The target is a DUF1579 domain-containing protein from Lysobacter.

Target sequence: MSLKLILFGLAAMATASTALAVDPWTTGGLNTPANHIVGLWRTQAAVGPCGSGQTPIQIRNTLQFHAGGTLVESVPPGIPRVEGLGTWKYNPDTRQWRLHLLFDWWLPDGSYDGYSTVDRKLLMSNDGKRIAGPVRSVRYAANGSVIAELCGHAVSTRQ

Starting minibinder sequence: MKYESPTVKPTDDGLVAWVPDPSDLDEILLAITLMKLFELPALEIESNKKINLKVVAEAQKEVEAVGSDEELISLLMSLMAKFDGFDFDDD

Structure prediction before any mutation:
């Protein structure tokens, strides 16, 4: 038997009246629930080896979601990987998004050094300006074997 | 054996947070911080253990004391990082 406690939001008590902007220009996203994720986002993430207890590495990058279920993830300069390319989908029953992206690693001599996958589960805030959730990344060697697993969490803010 | 981490799932008008240890302030803080940052109208906390209203009240006070969105995001990131198995229920 589970025990339950229900808390109700205090936004009406603790906030100014409406925070809606009067900007006549919107972000240009399509007006379907799935496409609310379309647009430009700045990400703050913390990831580390799964199950290790080690201090996570802090990561900042930019995500761009496109209508039609594709996305691009930027990488900071000086990192020997390319931009991540991926796909996203939305579940209207749970109002969650998922993304799956890949990026390749390259040695300084230009030879292939394997790839990574990144999977994120995402909830969006009621105002549409934030997405957050768990992150899992797997690093593969060039022969396809798993050489590292990273776990973490990320928050992205709509730009 | 592994310690069970909190999980969350969205509902029509809020969030359900499953908390394995409702006496642990940080598990409750995680749920309330999500509610605050995401401006959710409701939060349901579920557990197999008794939910301590004093711990809930303490967590609410801590979240209310956070003065900026940047600080609230930083708090959420630290709480999510603490719970390795934290996940979204339902896929």
């Amino acid at each position: 038997m589970s025990l339950k406690l229900i808390l109700f939001g205090l936004a009406a008590m603790a906030t100014a009246s409406t925070a809606l902007a009067v900007d006549p220009w919107t972000t240009g996203g399509l007006n379907t629930p799935a496409n609310h994720i379309v647009g430009l986002w700045r990400t703050q993430a913390a990831v580390g080896p799964c199950g290790s207890g080690q201090t996570p590495i802090q990561i900042r990058n930019t995500l761009q979601f496109h209508a039609g279920g594709t996305l691009v993830e930027s990488v900071p300069p000086g990192i020997p990987r390319v931009e991540g390319l991926g796909t996203w989908k939305y579940n209207p029953d749970t109002r969650q998004w998922r993304l799956h992206l890949l990026f390749d690693w390259w040695l300084p001599d230009g030879s292939y050094d394997g790839y990574s996958t990144v999977d994120r589960k995402l909830l969006m805030s009621n105002d549409g300006k934030r997405i957050a959730g768990p992150v899992r990344s797997v690093r593969y060697a060039a022969n396809g074997s798993v050489i590292a697993e990273l776990c973490g969490h990320a928050v992205s803010t709509r730009q | 054996m592994k310690y069970e981490s909190p999980t969350v799932k969205p509902t029509d008008d809020g969030l359900v947070a499953w908390v394995p240890d409702p006496s642990d302030l940080d598990e409750i803080l995680l749920a309330i911080t999500l509610m605050k940052l995401f401006e959710l109208p409701a939060l349901e906390i579920e557990s197999n253990k008794k939910i301590n209203l004093k711990v809930v009240a303490e967590a609410q006070k801590e979240v209310e004391a956070v003065g900026s969105d940047e600080e609230l995001i930083s708090l959420l990131m630290s709480l999510m990082a603490k719970f390795d198995g934290f996940d979204f229920d339902d896929d």

No experimental measurements are used here; all structures and effects on binding are computational predictions.

The first candidate puts tyrosine in place of Phe86 in the starting binder, the initial parent sequence, and is predicted to be deleterious. This loop phenylalanine rests against target His153. The added hydroxyl may be hard to accommodate there, but the variant has no reliably modelled pose to confirm it.

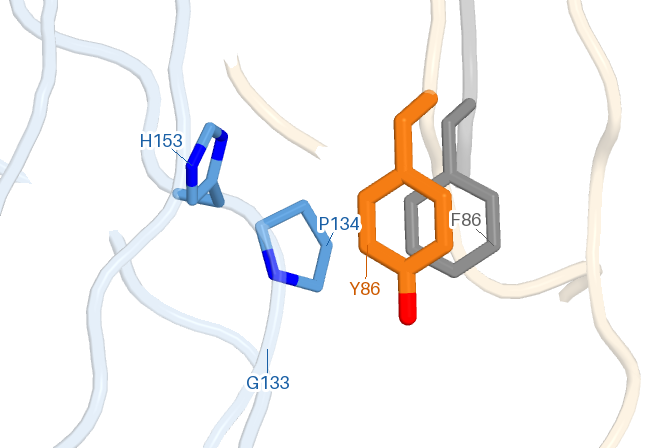
Tyrosine in place of Phe86 near target Gly133, Pro134 and His153, with the old side chain gray, the new one orange and target residues blue. Dashes in these pictures mark polar contacts in a single prediction; some don't hold up in repeat predictions, and the text doesn't count them.

Glutamine in place of Phe38 is predicted to be strongly deleterious. From the binder's first helix, Phe38 lies against target Leu123, Met124, Ser125 and Ala132 and shares a backbone hydrogen bond with Asn126. The variant cannot be placed with confidence, probably because a flexible, polar amide is a poor substitute for a ring on this largely nonpolar patch.

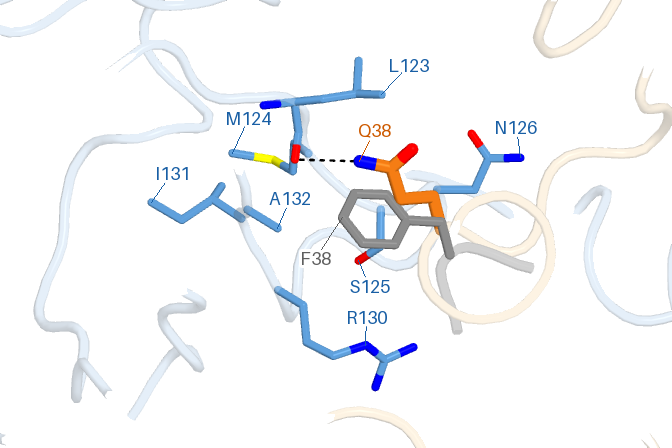
Glutamine in place of Phe38, beside target Leu123, Met124, Ser125, Asn126 and Ala132.

With tryptophan in place of Asp91, the predicted effect is deleterious. The aspartate ends the binder chain and has no stable contact with the target, while the variant's pose is uncertain. The contacts therefore offer no explanation.

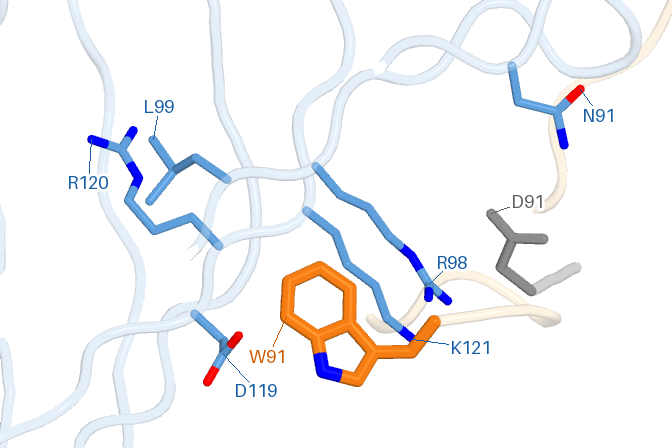
Tryptophan in place of Asp91, overlaid on the parent pose near target Arg98, Asp119, Arg120 and Lys121.

Serine in place of Met77 is predicted to be deleterious. The methionine reaches from the binder's third helix to target Gln44, Ala45, Ala154 and Val155, bridging two strands. No dependable pose emerges with serine, which is probably too short and polar to cover that surface.

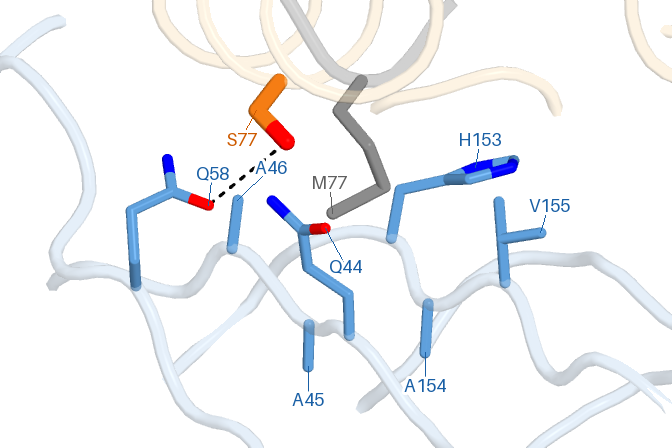
Serine in place of Met77, facing target Gln44, Ala45, Ala154 and Val155.

The next candidate has serine in place of Phe88, and the prediction is strongly deleterious. Although it sits in a binder loop, Phe88 is well surrounded, touching target Gln96, Lys121, Leu122, Leu123, Ala132, Gly133 and Pro134. Removing the ring likely leaves this site unfilled, and the variant has no well-defined position on the target.

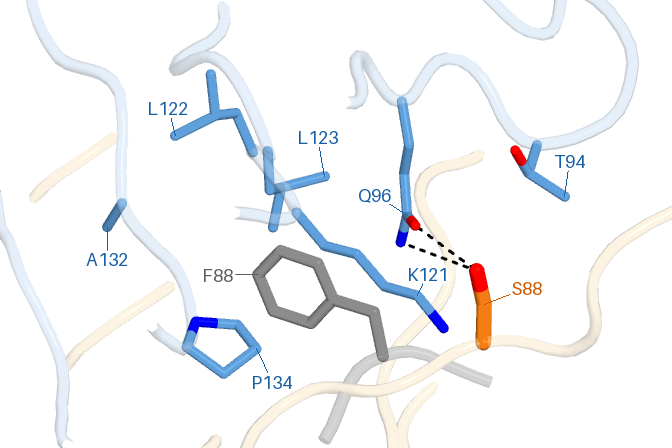
Serine in place of Phe88, among target Gln96, Lys121, Leu123, Ala132 and Pro134.

Glutamate in place of Asp12 is predicted to be neutral and is not kept. The binder's loop aspartate has a backbone hydrogen bond with target Arg95, which glutamate only grazes, and binder Pro10 loses contact with target Gln96. Either these contacts contribute little, or keeping the negative charge near the arginine is enough.

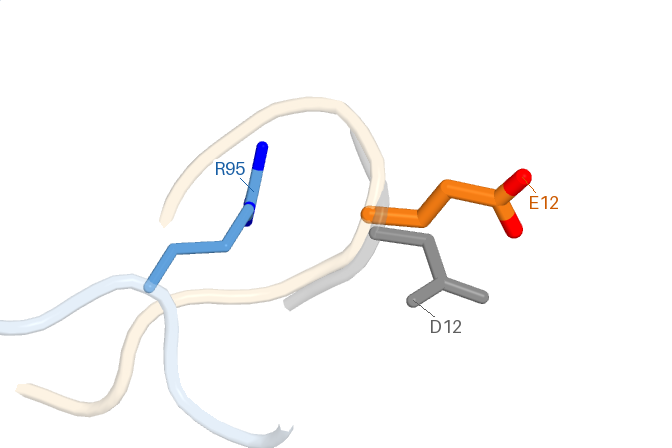
Glutamate in place of Asp12, next to target Arg95.

For tryptophan in place of Gly14, the prediction is strongly deleterious. This glycine, in the binder's second strand, makes no lasting target contact, and the variant's pose is unresolved. Lost contacts do not account for the result; one possibility is that the binder's own fold has no room for so large a ring.

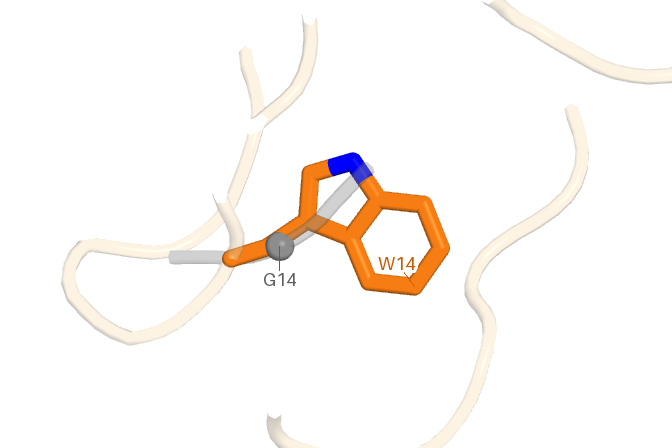
Tryptophan in place of Gly14, with no target residue near enough to show.

Valine in place of Pro10 comes out neutral in the prediction, leaving the parent sequence unchanged. Proline, in the binder's first strand, touches target Gln96 and Leu123, whereas valine keeps only Leu123. Binder Glu39 and Gln60 gain contacts with target Asp127 and Leu7, respectively, while binder Met80 loses a backbone hydrogen bond to target His153. These changes may roughly cancel.

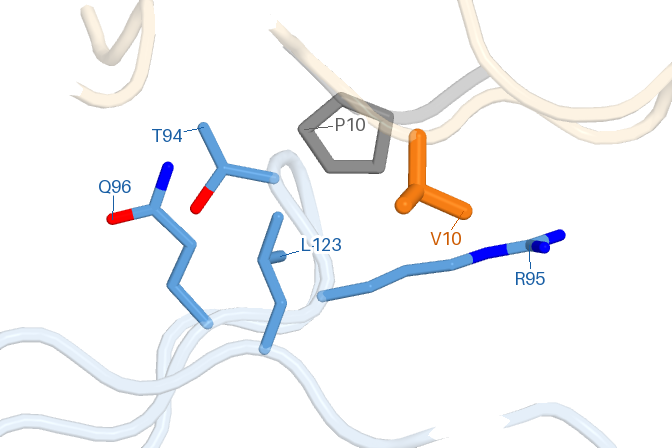
Valine in place of Pro10, near target Thr94, Arg95, Gln96 and Leu123.

Phenylalanine in place of Leu37 is predicted to be strongly beneficial. Leucine, in the binder's first helix, reaches only target Arg130. Phenylalanine also covers Ile131, Ala132 and Val155 and adds a backbone hydrogen bond to Arg130, suggesting that the broad ring fills nonpolar space that leucine leaves open. Nearby, binder Glu39 gains a salt bridge to target Arg130 and settles against Asp127, hydrogen bonding to its backbone. Together these gains appear to outweigh the packing that binder Asp69 and Ile73 lose against target Arg130. This candidate becomes the parent sequence.

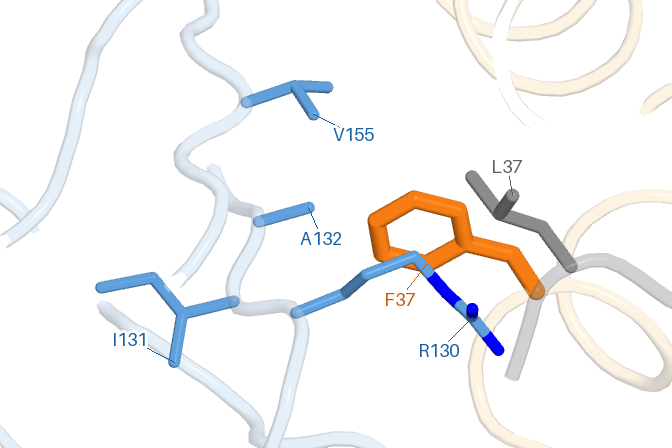
Phenylalanine in place of Leu37, beside target Arg130, Ile131, Ala132 and Val155.

With valine in place of Leu40, the predicted effect is beneficial, and the edit is carried forward. In this binder loop, leucine brushes target Gly9 and Asn126, and valine brushes only Asn126, so direct contacts explain little. Binder Ile45 gains packing against target Leu5, which may mean that the smaller, branched residue helps the following strand seat itself.

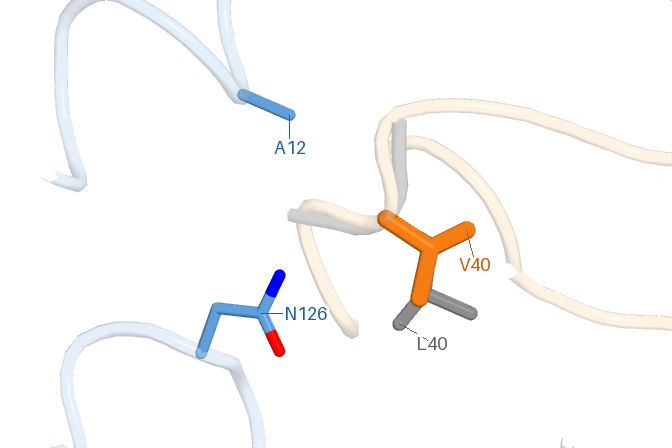
Valine in place of Leu40, near target Ala12 and Asn126.

Tyrosine in place of Glu39 is predicted to be strongly deleterious. Despite lying near the like charge of target Asp127, this loop glutamate hydrogen bonds to that residue's backbone, has a backbone hydrogen bond with Asn126 and forms a salt bridge with Arg130. Tyrosine instead meets target Arg95 in a shifted pose. Binder Thr11 and Phe37 lose their backbone hydrogen bonds to the target, and binder Pro10 leaves target Leu123. The glutamate's polar network probably helps hold the binder in register.

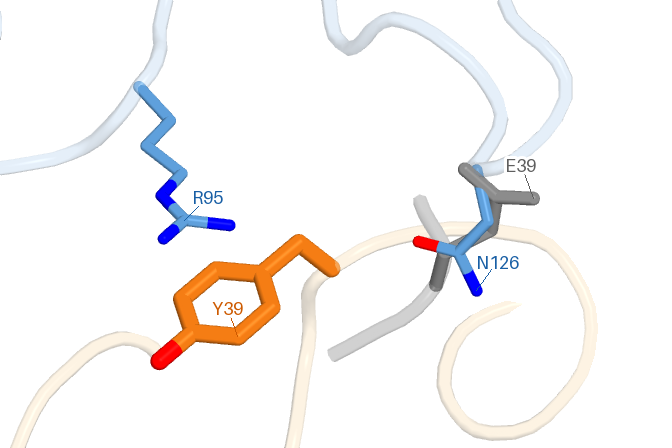
Tyrosine in place of Glu39, with the parent binder overlaid on the new pose near target Arg95 and Asn126.

A candidate with glycine in place of Ala42 is predicted to be deleterious. Alanine, in the binder's third strand, sits against target Phe8, while glycine only skims Leu7, Phe8 and Gly9. Binder Glu46 gains a salt bridge to target Lys4, but other contacts go, including that of binder Ile45 with target Leu5. Losing the methyl group likely both removes packing and loosens the strand.

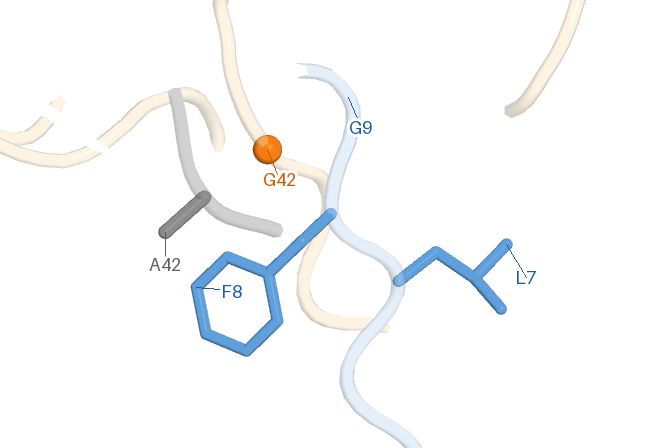
Glycine in place of Ala42, alongside target Leu7, Phe8 and Gly9.

Arginine in place of Lys50 has a deleterious predicted effect. The loop lysine lightly touches target Leu3, and arginine finds no steady partner. The binder moves, its Val8 replacing Pro10 against target Leu123 and its Glu70 pairing with target Arg60, while its Glu44 leaves target Ile6. Why an edit that preserves charge should do this is unclear from the contacts.

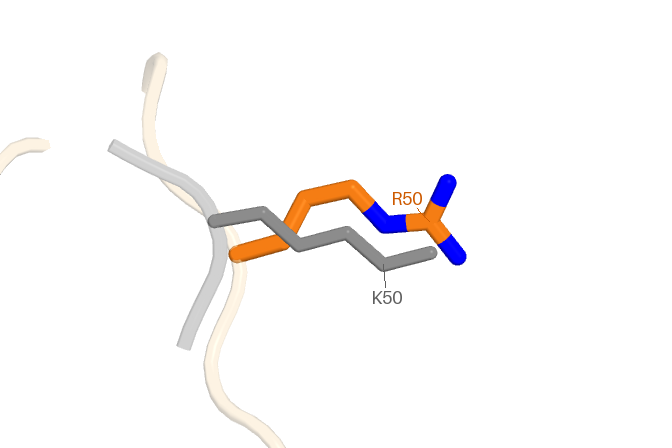
Arginine in place of Lys50, with the parent binder overlaid on the new pose and no target residue close enough to show.

The prediction for asparagine in place of Asp13 is neutral, and the parent sequence stays as it is. Neither residue holds a contact with the target from this binder loop, so the charge seems to matter little.

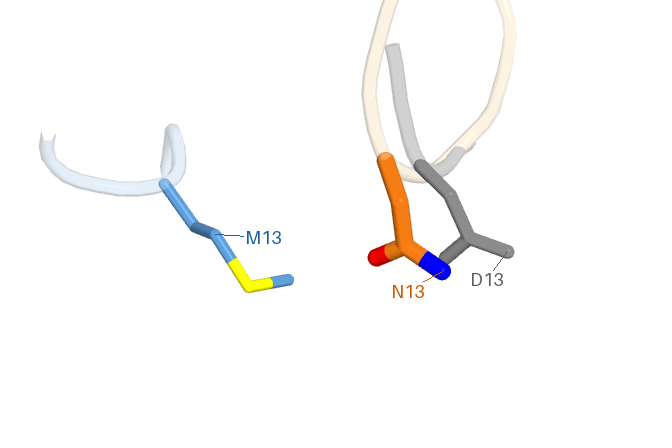
Asparagine in place of Asp13, near target Met13.

Histidine in place of Pro41 is predicted to be deleterious. At this binder loop position, both residues touch target Ala12 and share a backbone hydrogen bond with Gly9. The differences lie elsewhere: binder Glu46 and Gln60 gain contacts, while Pro10, Glu39 and Phe88 lose some. Proline's rigidity may help shape the approach to the third strand, though the local contacts do not settle this.

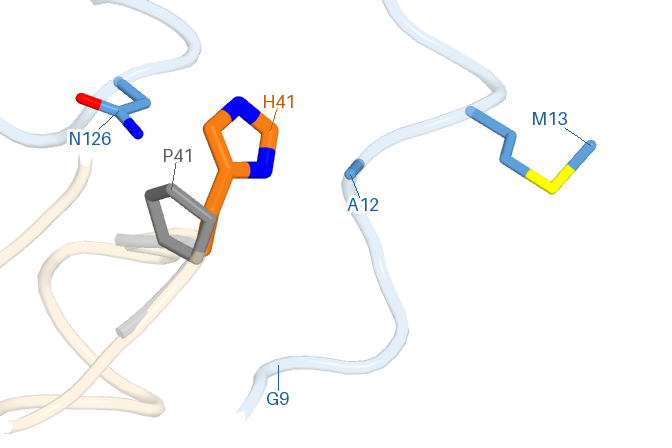
Histidine in place of Pro41, beside target Gly9, Ala12, Met13 and Asn126.

Valine in place of Leu53 is predicted to be neutral and is not retained. Leucine reaches target Leu5 from the binder's second helix, and the shorter valine does not. Binder Ile45 also loses target Leu5, but binder Gln60 gains target Leu7, perhaps in compensation.

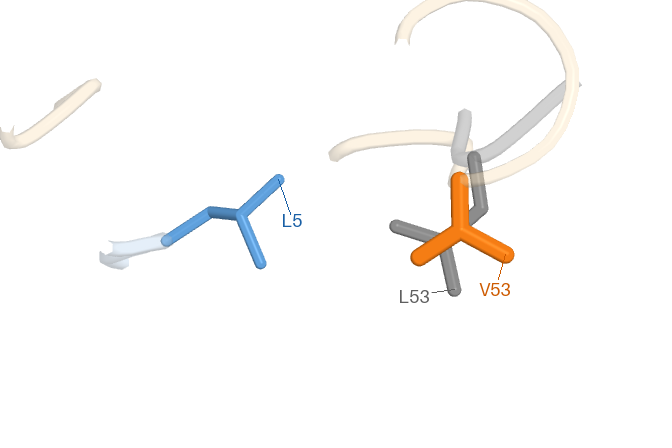
Valine in place of Leu53, near target Leu5.

With methionine in place of Pro10, the prediction is beneficial, and the edit joins the parent sequence. Proline at this stage touches target Thr94 and Leu123; methionine lies against Arg95 and Leu123. Binder Glu46 gains a salt bridge to target Lys4, while binder Phe88 loses contact with target Ala132. Since valine is predicted to be neutral here in an earlier parent sequence, the benefit may come from methionine's length and flexibility more than from removing proline.

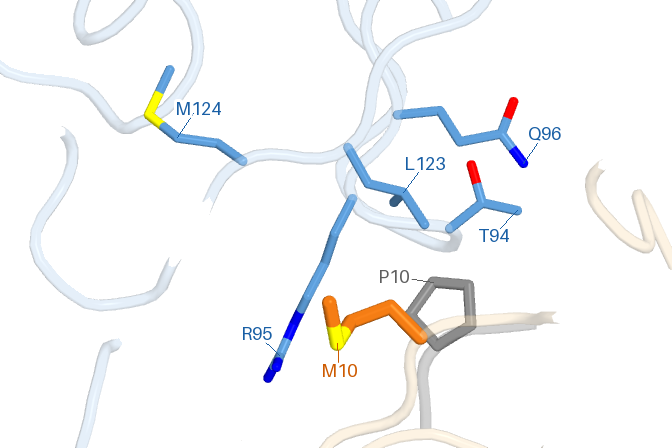
Methionine in place of Pro10, near target Thr94, Arg95, Gln96 and Leu123.

Arginine in place of Met80 is predicted to be strongly deleterious. Both side chains meet target His153 from the binder's third helix, but arginine comes with a changed pose. Binder Val8, Phe86 and Phe88 pick up contacts, while binder Ile32 and Met35 lose target Leu7, and Met35 also loses target Phe8. A charged group may be poorly tolerated where the nonpolar methionine fits, displacing the binder.

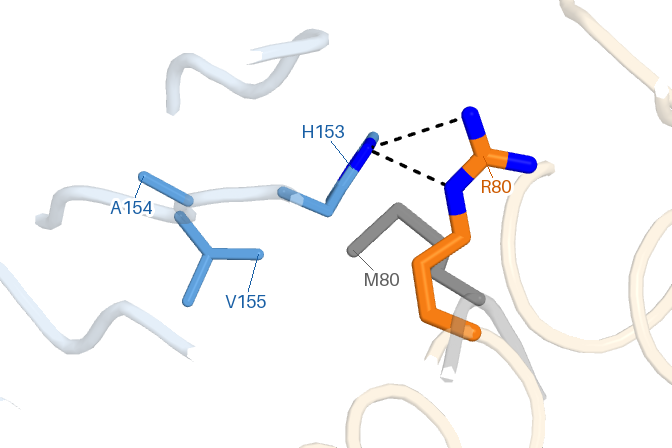
Arginine in place of Met80, facing target His153, Ala154 and Val155.

The best design overall has methionine in place of Pro10, phenylalanine in place of Leu37 and valine in place of Leu40. Relative to the start, the combination is predicted to be strongly beneficial, and its interface is modelled with confidence.

Final sequence: MKYESPTVKMTDDGLVAWVPDPSDLDEILLAITLMKFFEVPALEIESNKKINLKVVAEAQKEVEAVGSDEELISLLMSLMAKFDGFDFDDD

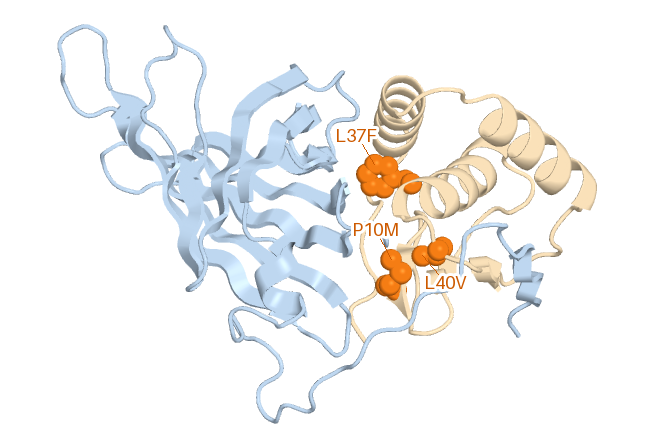
The whole final complex, with the target pale blue, the binder pale orange and side chains that differ from the start as orange spheres.

Against this target, the predictions favor large nonpolar side chains over the strands bearing target Leu123, Ala132, His153 and Val155. On the binder, that means phenylalanine at positions 37, 38, 86 and 88, and methionine at 10, 77 and 80. They also favor a binder strand paired backbone to backbone with target Leu3, Leu5 and Leu7, led in by compact Val40, rigid Pro41 and Ala42, whose methyl group meets target Phe8. Binder Glu39 supplies a polar anchor at target Asn126, Asp127 and Arg130.

The predictions argue against small or polar replacements for binder Phe38, Met77 and Phe88, tyrosine at 39 or 86, arginine at 50 or 80, histidine at 41 and glycine at 42. Tryptophan is disfavored at 14 and 91, even though the original residues make no steady target contact. The conservative edits at binder positions 12, 13 and 53 are tolerated, with no predicted gain in binding.